Scientist: The target is a SpoIIAA-like protein from Flavobacteriaceae, with this sequence: MLTSISDLQVEATYKLDYATVYIYDYFMLSTVNEGVVFDKEKCNEFMSIANTYFKDKSFAYISLRNQSYTVDPTCYFYLRNLTNLKAMAIVSTKEIDFFNFNIENFFYKKNMKIFHDKKSAYIWINRVLKIKNY

The starting design is a 74-residue minibinder: MNFLKLLYLTIRALLELGEEEASEMKKNGEDTKDLEELIASAKALLKEYKDKGKINTEKAKKLIYEFMDKLKNN

The two are predicted to dock like this:
Amino acid sequence: MLTSISDLQVEATYKLDYATVYIYDYFMLSTVNEGVVFDKEKCNEFMSIANTYFKDKSFAYISLRNQSYTVDPTCYFYLRNLTNLKAMAIVSTKEIDFFNFNIENFFYKKNMKIFHDKKSAYIWINRVLKIKNY
Amino acid sequence: MNFLKLLYLTIRALLELGEEEASEMKKNGEDTKDLEELIASAKALLKEYKDKGKINTEKAKKLIYEFMDKLKNN
């Protein structure tokens, strides 16, 4: 039986001025506030949080794009250097986010996919990380 | 929402990559004409945005895809 993200224990929550980040056992999940430009400084803060919990182990990231924000594509020059980040999942139902994904994927050039719902993203990251009994 | 901001940031990022690639190609004696034309077009669109606060979105999207296509094998 598949476990839902809502059934999982949240290990930590970071409520930042521009975003909320949730830490689970092997993945990070975030929402970013409406109108934010996700720049290098914000990207560095996300990487620092991830480093706190996942420094020596493989992890995944789920970005919930419930609100409209912009990622500066140069952020992906830094994110692609995280060798233990094995899967980056984008969750959105907005058509504009699928255009944005093409751009972001070009700069990231690593394991990245876009999904219409959290369940599909969760299944995929578990498959990439080879998690059993999820 | 601010779709123009995304187009602007993307073109700026592509310009950075394109200038680095053109410089490397010149060192290797390679023809940079097509890439230099994309670089010039990108600079013109960024100047238009800076001067007018607006950018032709269809022209910007076309440039982005052409630039990405040129650089995708790098």

How does it sit on the target?

Colleague: The structures and outcomes I describe come from a structural model, so they are plausible predictions that no measurement has verified. The binder uses its first and third helices. In helix 1, Phe3, Leu6, Leu7 and Thr10 cover the area around the target's Phe99 and Ile103, while Ala13, Leu14 and Leu17 meet an aromatic patch formed by target Phe77, Phe106 and Phe107. Binder Arg12 makes a salt bridge with target Asp72. From helix 3, Lys61 and Tyr65 rest against target Phe99, and Met68 against target Phe106. This design is our template until a better one replaces it.

Scientist: Does F3W together with M68V cost us anything in binding to the target?

Colleague: Yes, some predicted binding is lost. Binder Trp3 touches target Ile96 and Phe99, as phenylalanine does, and the shorter Val68 still reaches target Phe106. The surrounding packing shifts: binder Leu71 and Lys72 join in at Phe106, and binder Ile64 takes over from Leu6 at target Ile103. Because the substitutions come together, neither can be blamed alone.

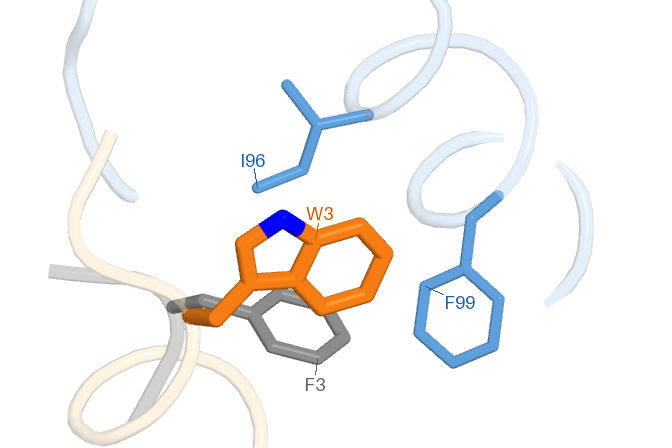
F3W beside target Ile96 and Phe99, with the old side chain gray, the new one orange and the target's residues blue. Here and below, any dashes link polar atoms that lie close in one sampled model; the text follows the consensus of the predictions, so the two can differ.

Scientist: What happens to binding if we go with L17A?

Colleague: It is predicted to get weaker. Binder Leu17 lies against target Phe77 and Phe107, whereas alanine's methyl group makes no lasting contact. Binder Leu14 also loses target Phe106, although binder Ala13 picks up target Pro73. The likely cost is leaving those aromatic rings less well covered.

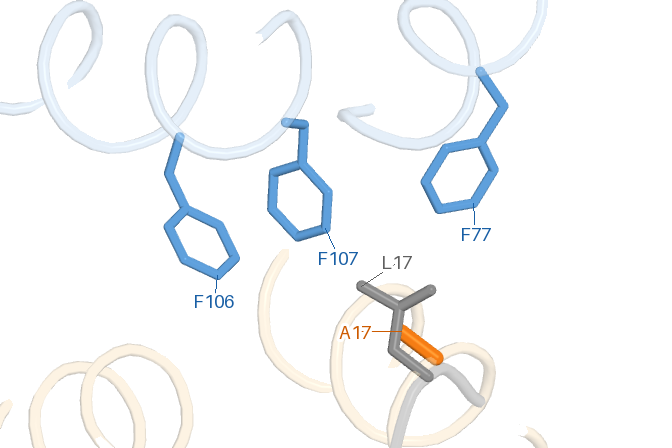
L17A with target Phe77, Phe106 and Phe107.

Scientist: True or false: the L17M variant binds the target less tightly than the template does.

Colleague: False; computed binding is roughly equal. Methionine keeps leucine's contacts with target Phe77 and Phe107 and also reaches Phe106. A long, flexible nonpolar chain seems an adequate replacement, but the extra reach brings no clear gain, so the template keeps leucine.

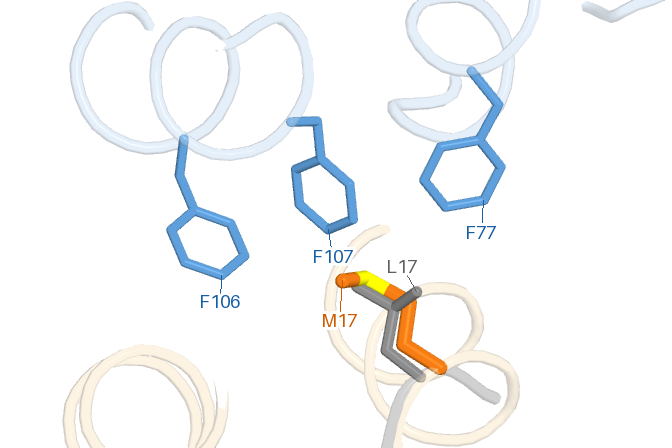
L17M with target Phe77, Phe106 and Phe107.

Scientist: So if I introduce K61N, does binding go down?

Colleague: No, it holds steady in the prediction. Binder Lys61 leans on target Phe99, which the shorter asparagine no longer holds. Binder Phe3 and Leu7 lose that ring too, and binder Ile64 replaces Leu6 at target Ile103. The contacts don't explain why these losses cost so little. The template is unchanged.

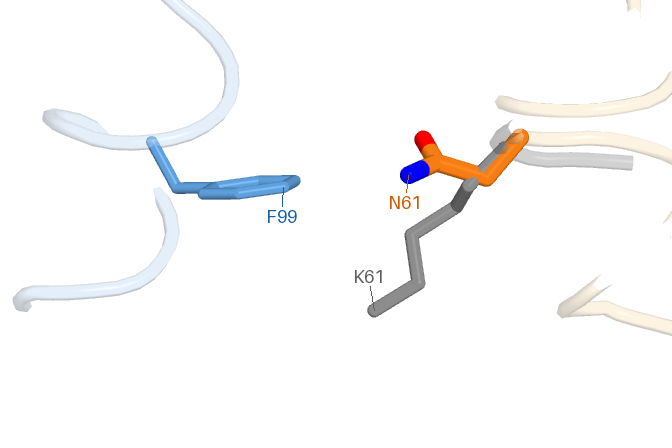
K61N beside target Phe99.

Scientist: Does L71F reduce binding to the target?

Colleague: Yes, it reduces predicted binding. Binder Leu71, late in helix 3, only grazes target Phe106, while phenylalanine settles against it. That new contact doesn't account for the decline. Perhaps the rigid ring is awkward to accommodate, but in any case more contact need not mean a better design.

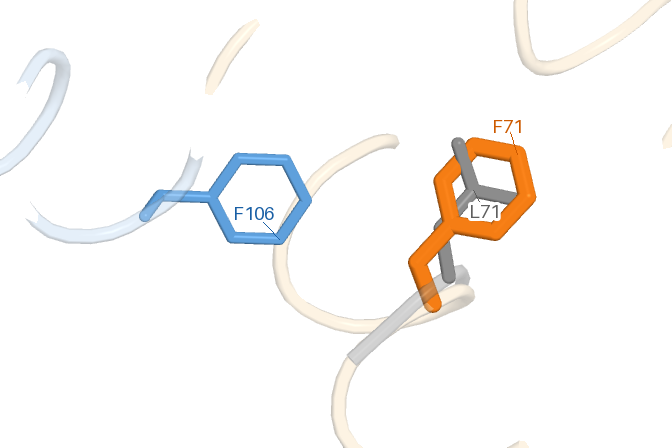
L71F beside target Phe106.

Scientist: Does T10F weaken or strengthen binding to the target?

Colleague: It is expected to weaken it. Binder Thr10 touches target Ile103, and phenylalanine spreads onto Pro73, Phe99 and Asn100 as well. Binder Ala13, Ile64 and Leu71 gain contacts, while Leu6 loses target Ile103. My inference is that so large a ring in the middle of the interface disturbs the fit of its neighbours.

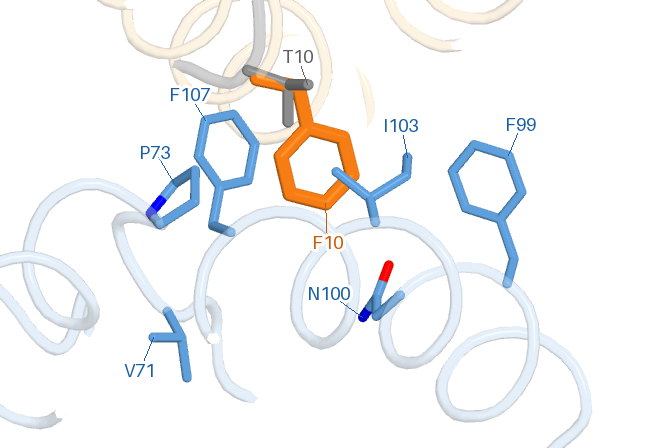
T10F among target Pro73, Phe99, Asn100 and Ile103.

Scientist: Does M68I cost us anything in binding?

Colleague: Yes, modelled binding falls. Isoleucine still meets target Phe106, and binder Leu71 and Lys72 now do too, but binder Leu6 loses target Ile103 and binder Leu7 loses target Phe99. Like valine, isoleucine branches next to the backbone, so it may suit this helical position less well than the longer, more pliable methionine.

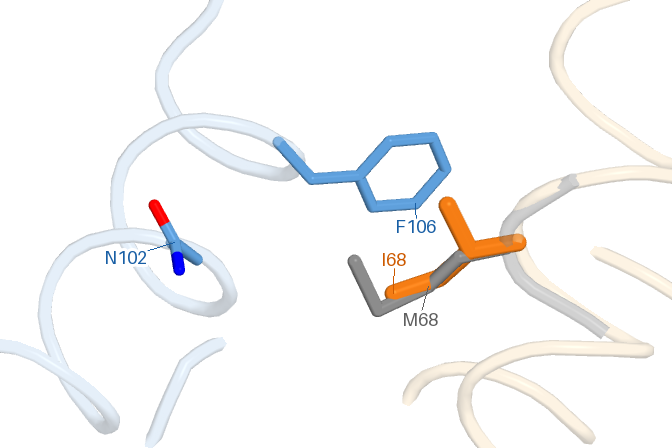
M68I with target Asn102 and Phe106.

Scientist: What happens to binding if we go with Y65A?

Colleague: Nothing really; the prediction is roughly unchanged. Removing the binder's tyrosine ring ends its contact with target Phe99, and binder Leu7 and Lys61 let go of that residue too. As with K61N, this side of helix 3 appears to contribute little. With nothing gained, the template keeps Tyr65.

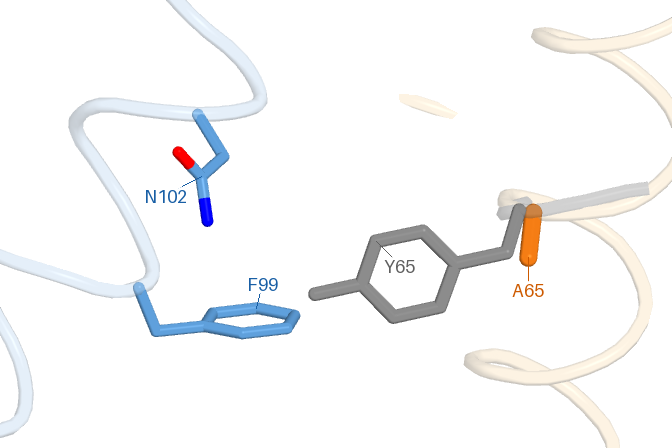
Y65A with target Phe99 and Asn102.

Scientist: True or false: the S23K variant binds less tightly than the template does.

Colleague: False; the two are predicted to bind about equally. Binder position 23 lies farther along helix 1, where neither serine nor lysine makes a stable contact with the target. The added charge apparently finds no partner, and serine stays.

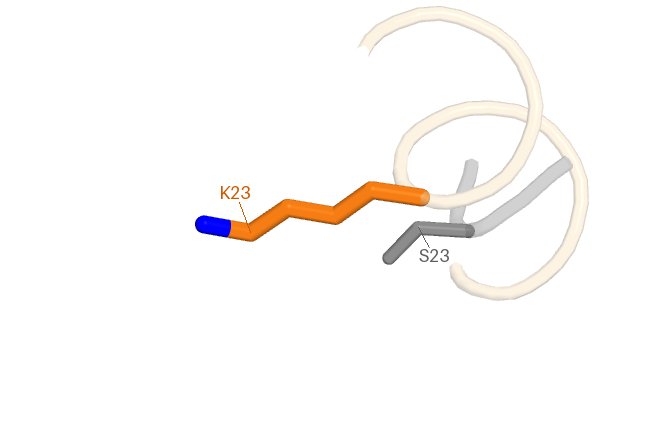
S23K on the binder, with no target residue close enough to be drawn.

Scientist: So if I introduce E16I, does binding go down?

Colleague: No, predicted binding goes up. Binder Glu16, in helix 1, only brushes target Thr74, whereas isoleucine lies against target Phe77. Trading a poorly engaged carboxylate for a nonpolar side chain probably extends the binder's cover of the aromatic patch. This design becomes the template.

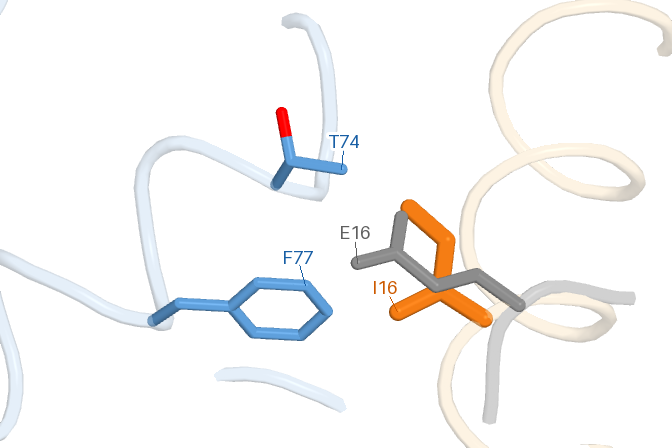
E16I with target Thr74 and Phe77.

Scientist: Does Y65M reduce binding to the target?

Colleague: No, computed binding holds. Methionine gives up tyrosine's contact with target Phe99. Elsewhere, binder Met68 reaches target Ile103, and binder Asn2 hydrogen-bonds to the backbone of target Ser68 and, through its own backbone, to target Thr70. The ring again looks dispensable, but the substitution isn't carried forward.

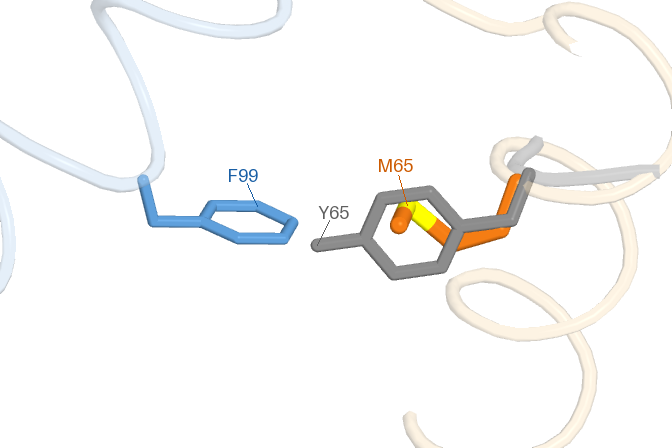
Y65M beside target Phe99.

Scientist: With Ile16 in the template, does M68I weaken or strengthen binding?

Colleague: It weakens predicted binding here too. The contact with target Phe106 survives, binder Leu71 and Lys72 again join it, and binder Thr10 gains target Phe107. Binder Leu7 once more loses target Phe99. Seeing the same decline in both backgrounds supports the idea that branching near the backbone fits poorly here.

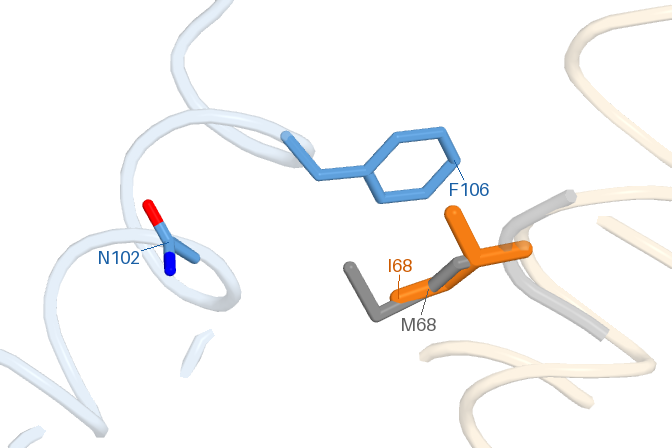
M68I with target Asn102 and Phe106.

Scientist: Does N2R cost us anything in binding?

Colleague: No cost; binding is expected to hold. Binder Asn2, in the loop before helix 1, hardly reaches target Thr70. Arginine contacts target Ser68 and Glu34, forming a salt bridge with the latter. At this edge, competition from water and the cost of ordering a long side chain may cancel the benefit. The template keeps Asn2.

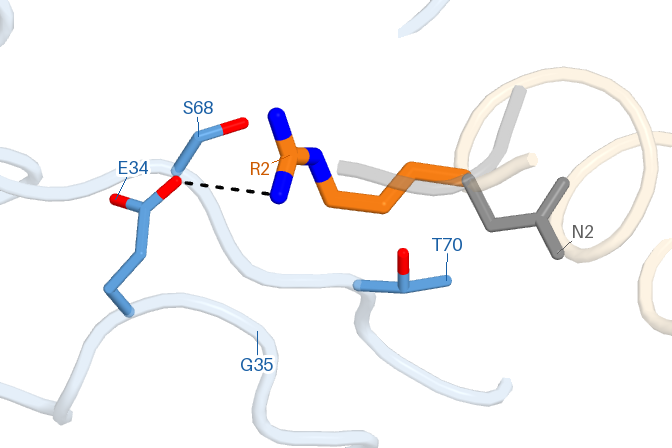
N2R with target Glu34, Gly35, Ser68 and Thr70.

Scientist: What happens to binding if we go with R12K?

Colleague: Very little, according to the prediction. Lysine keeps the positive charge but loses binder Arg12's salt bridge to target Asp72, while binder Leu71 gains target Phe106. That bridge therefore seems not to be essential, though arginine remains in the template.

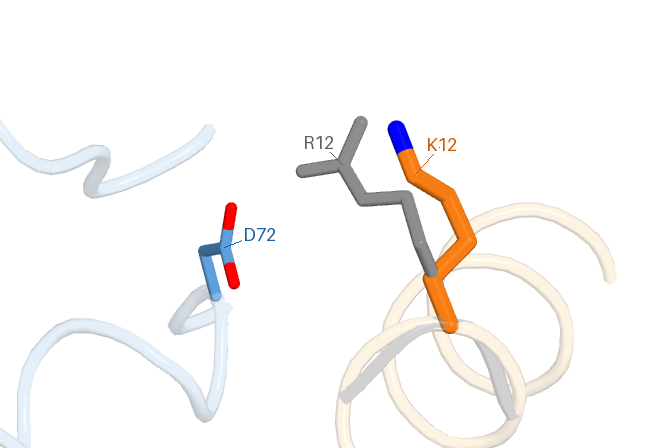
R12K beside target Asp72.

Scientist: True or false: the variant with L17E and E30T binds less tightly than the template does.

Colleague: False; it is predicted to bind more tightly. Binder Glu17 keeps leucine's packing against target Phe77 and Phe107 and adds salt bridges to target Arg80 and Lys109. Glutamate can lay its methylene groups on the rings while its charged tip reaches the basic residues. Binder position 30, in a loop, has no lasting target contact either way. L17E is the likelier cause, but it isn't isolated. Both substitutions enter the template.

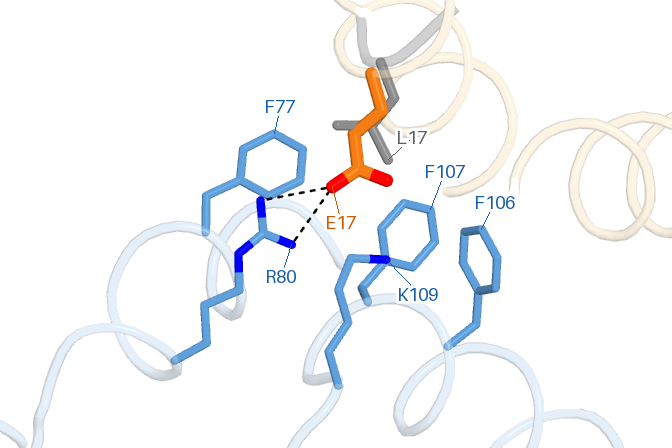
L17E among target Phe77, Arg80, Phe107 and Lys109.

Scientist: So if I introduce E66Q, does binding go down?

Colleague: No, modelled binding rises. Neither glutamate nor glutamine at this position in binder helix 3 steadily touches the target, so contacts don't explain the gain. Removing a negative charge might help the binder's own helices or its overall electrostatics, but that is conjecture. Gln66 is carried forward.

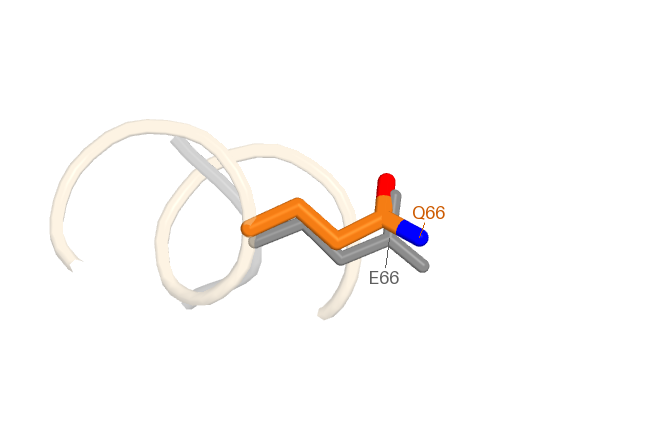
E66Q on the binder, with no target residue close enough to be drawn.

Scientist: Does E17L combined with L38E reduce binding to the target?

Colleague: Yes, predicted binding drops sharply. Restoring binder Leu17 preserves the packing against target Phe77 and Phe107 but removes the salt bridges to Arg80 and Lys109. Binder position 38, in helix 2, has no stable target contact before or after, although a charge in place of leucine could unsettle the fold. Either substitution, or both, could be responsible.

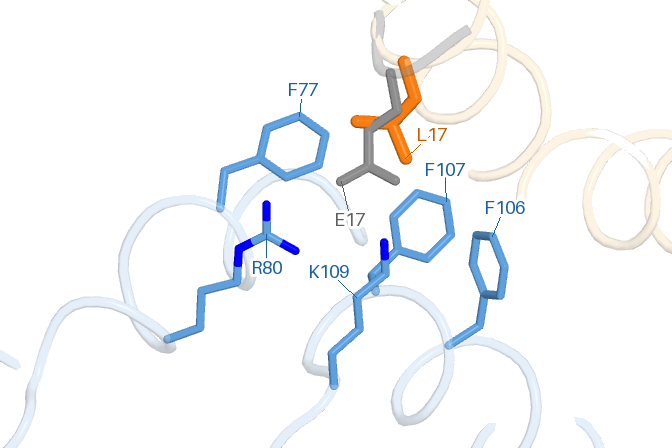
E17L among target Phe77, Arg80, Phe107 and Lys109.

Scientist: Does N2E weaken or strengthen binding to the target?

Colleague: It weakens it, in the prediction. Binder Asn2 only skims target Thr70, and glutamate just skims Gly35 and Thr70, so the contacts say little. Repulsion from nearby target Glu34 is plausible and would fit with arginine being tolerated here.

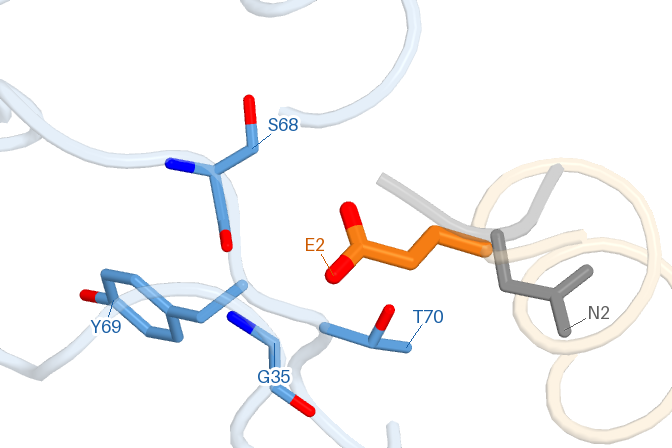
N2E with target Gly35, Ser68, Tyr69 and Thr70.

Scientist: Which design comes out best overall?

Colleague: The one carrying E16I, L17E, E30T and E66Q. It is predicted to bind far better than the starting design, and its interface is modelled with confidence. Its sequence is: MNFLKLLYLTIRALLIEGEEEASEMKKNGTDTKDLEELIASAKALLKEYKDKGKINTEKAKKLIYQFMDKLKNN

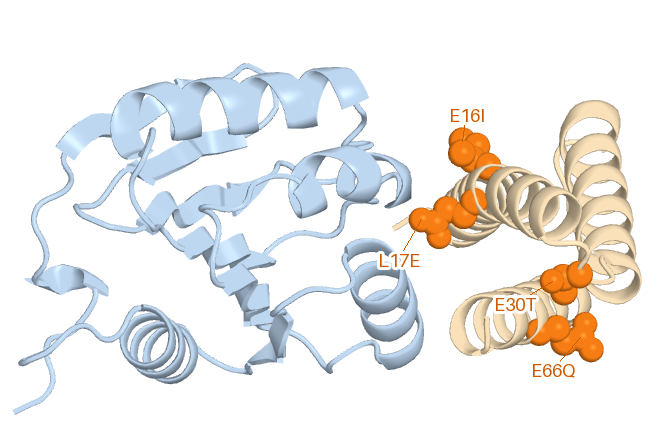
The whole final complex, with the target pale blue, the binder pale orange and the side chains that differ from the start as orange spheres.

Scientist: So what does this target want from a binder?

Colleague: The predictions favor a largely nonpolar helical face over the target's Phe77, Phe99, Ile103, Phe106 and Phe107. Binder Phe3, Leu6, Leu7, Thr10, Ala13 and Leu14 supply much of it, helped by a hydrophobic residue at 16 and a flexible methionine at 68. Binder position 17 needs enough length to reach the rings, and the favored designs have glutamate there, which also pairs with target Arg80 and Lys109. Away from the interface, neutral glutamine is preferred to glutamate at binder position 66, while positions 12, 23, 61 and 65 tolerate the substitutions tried.

On the binder, the predictions argue against trimming position 17 to alanine, placing phenylalanine at 10 or 71, branching near the backbone at 68, or putting a negative charge at 2. They favor side chains that fit the aromatic surface and complement the charges beside it over those that simply add bulk.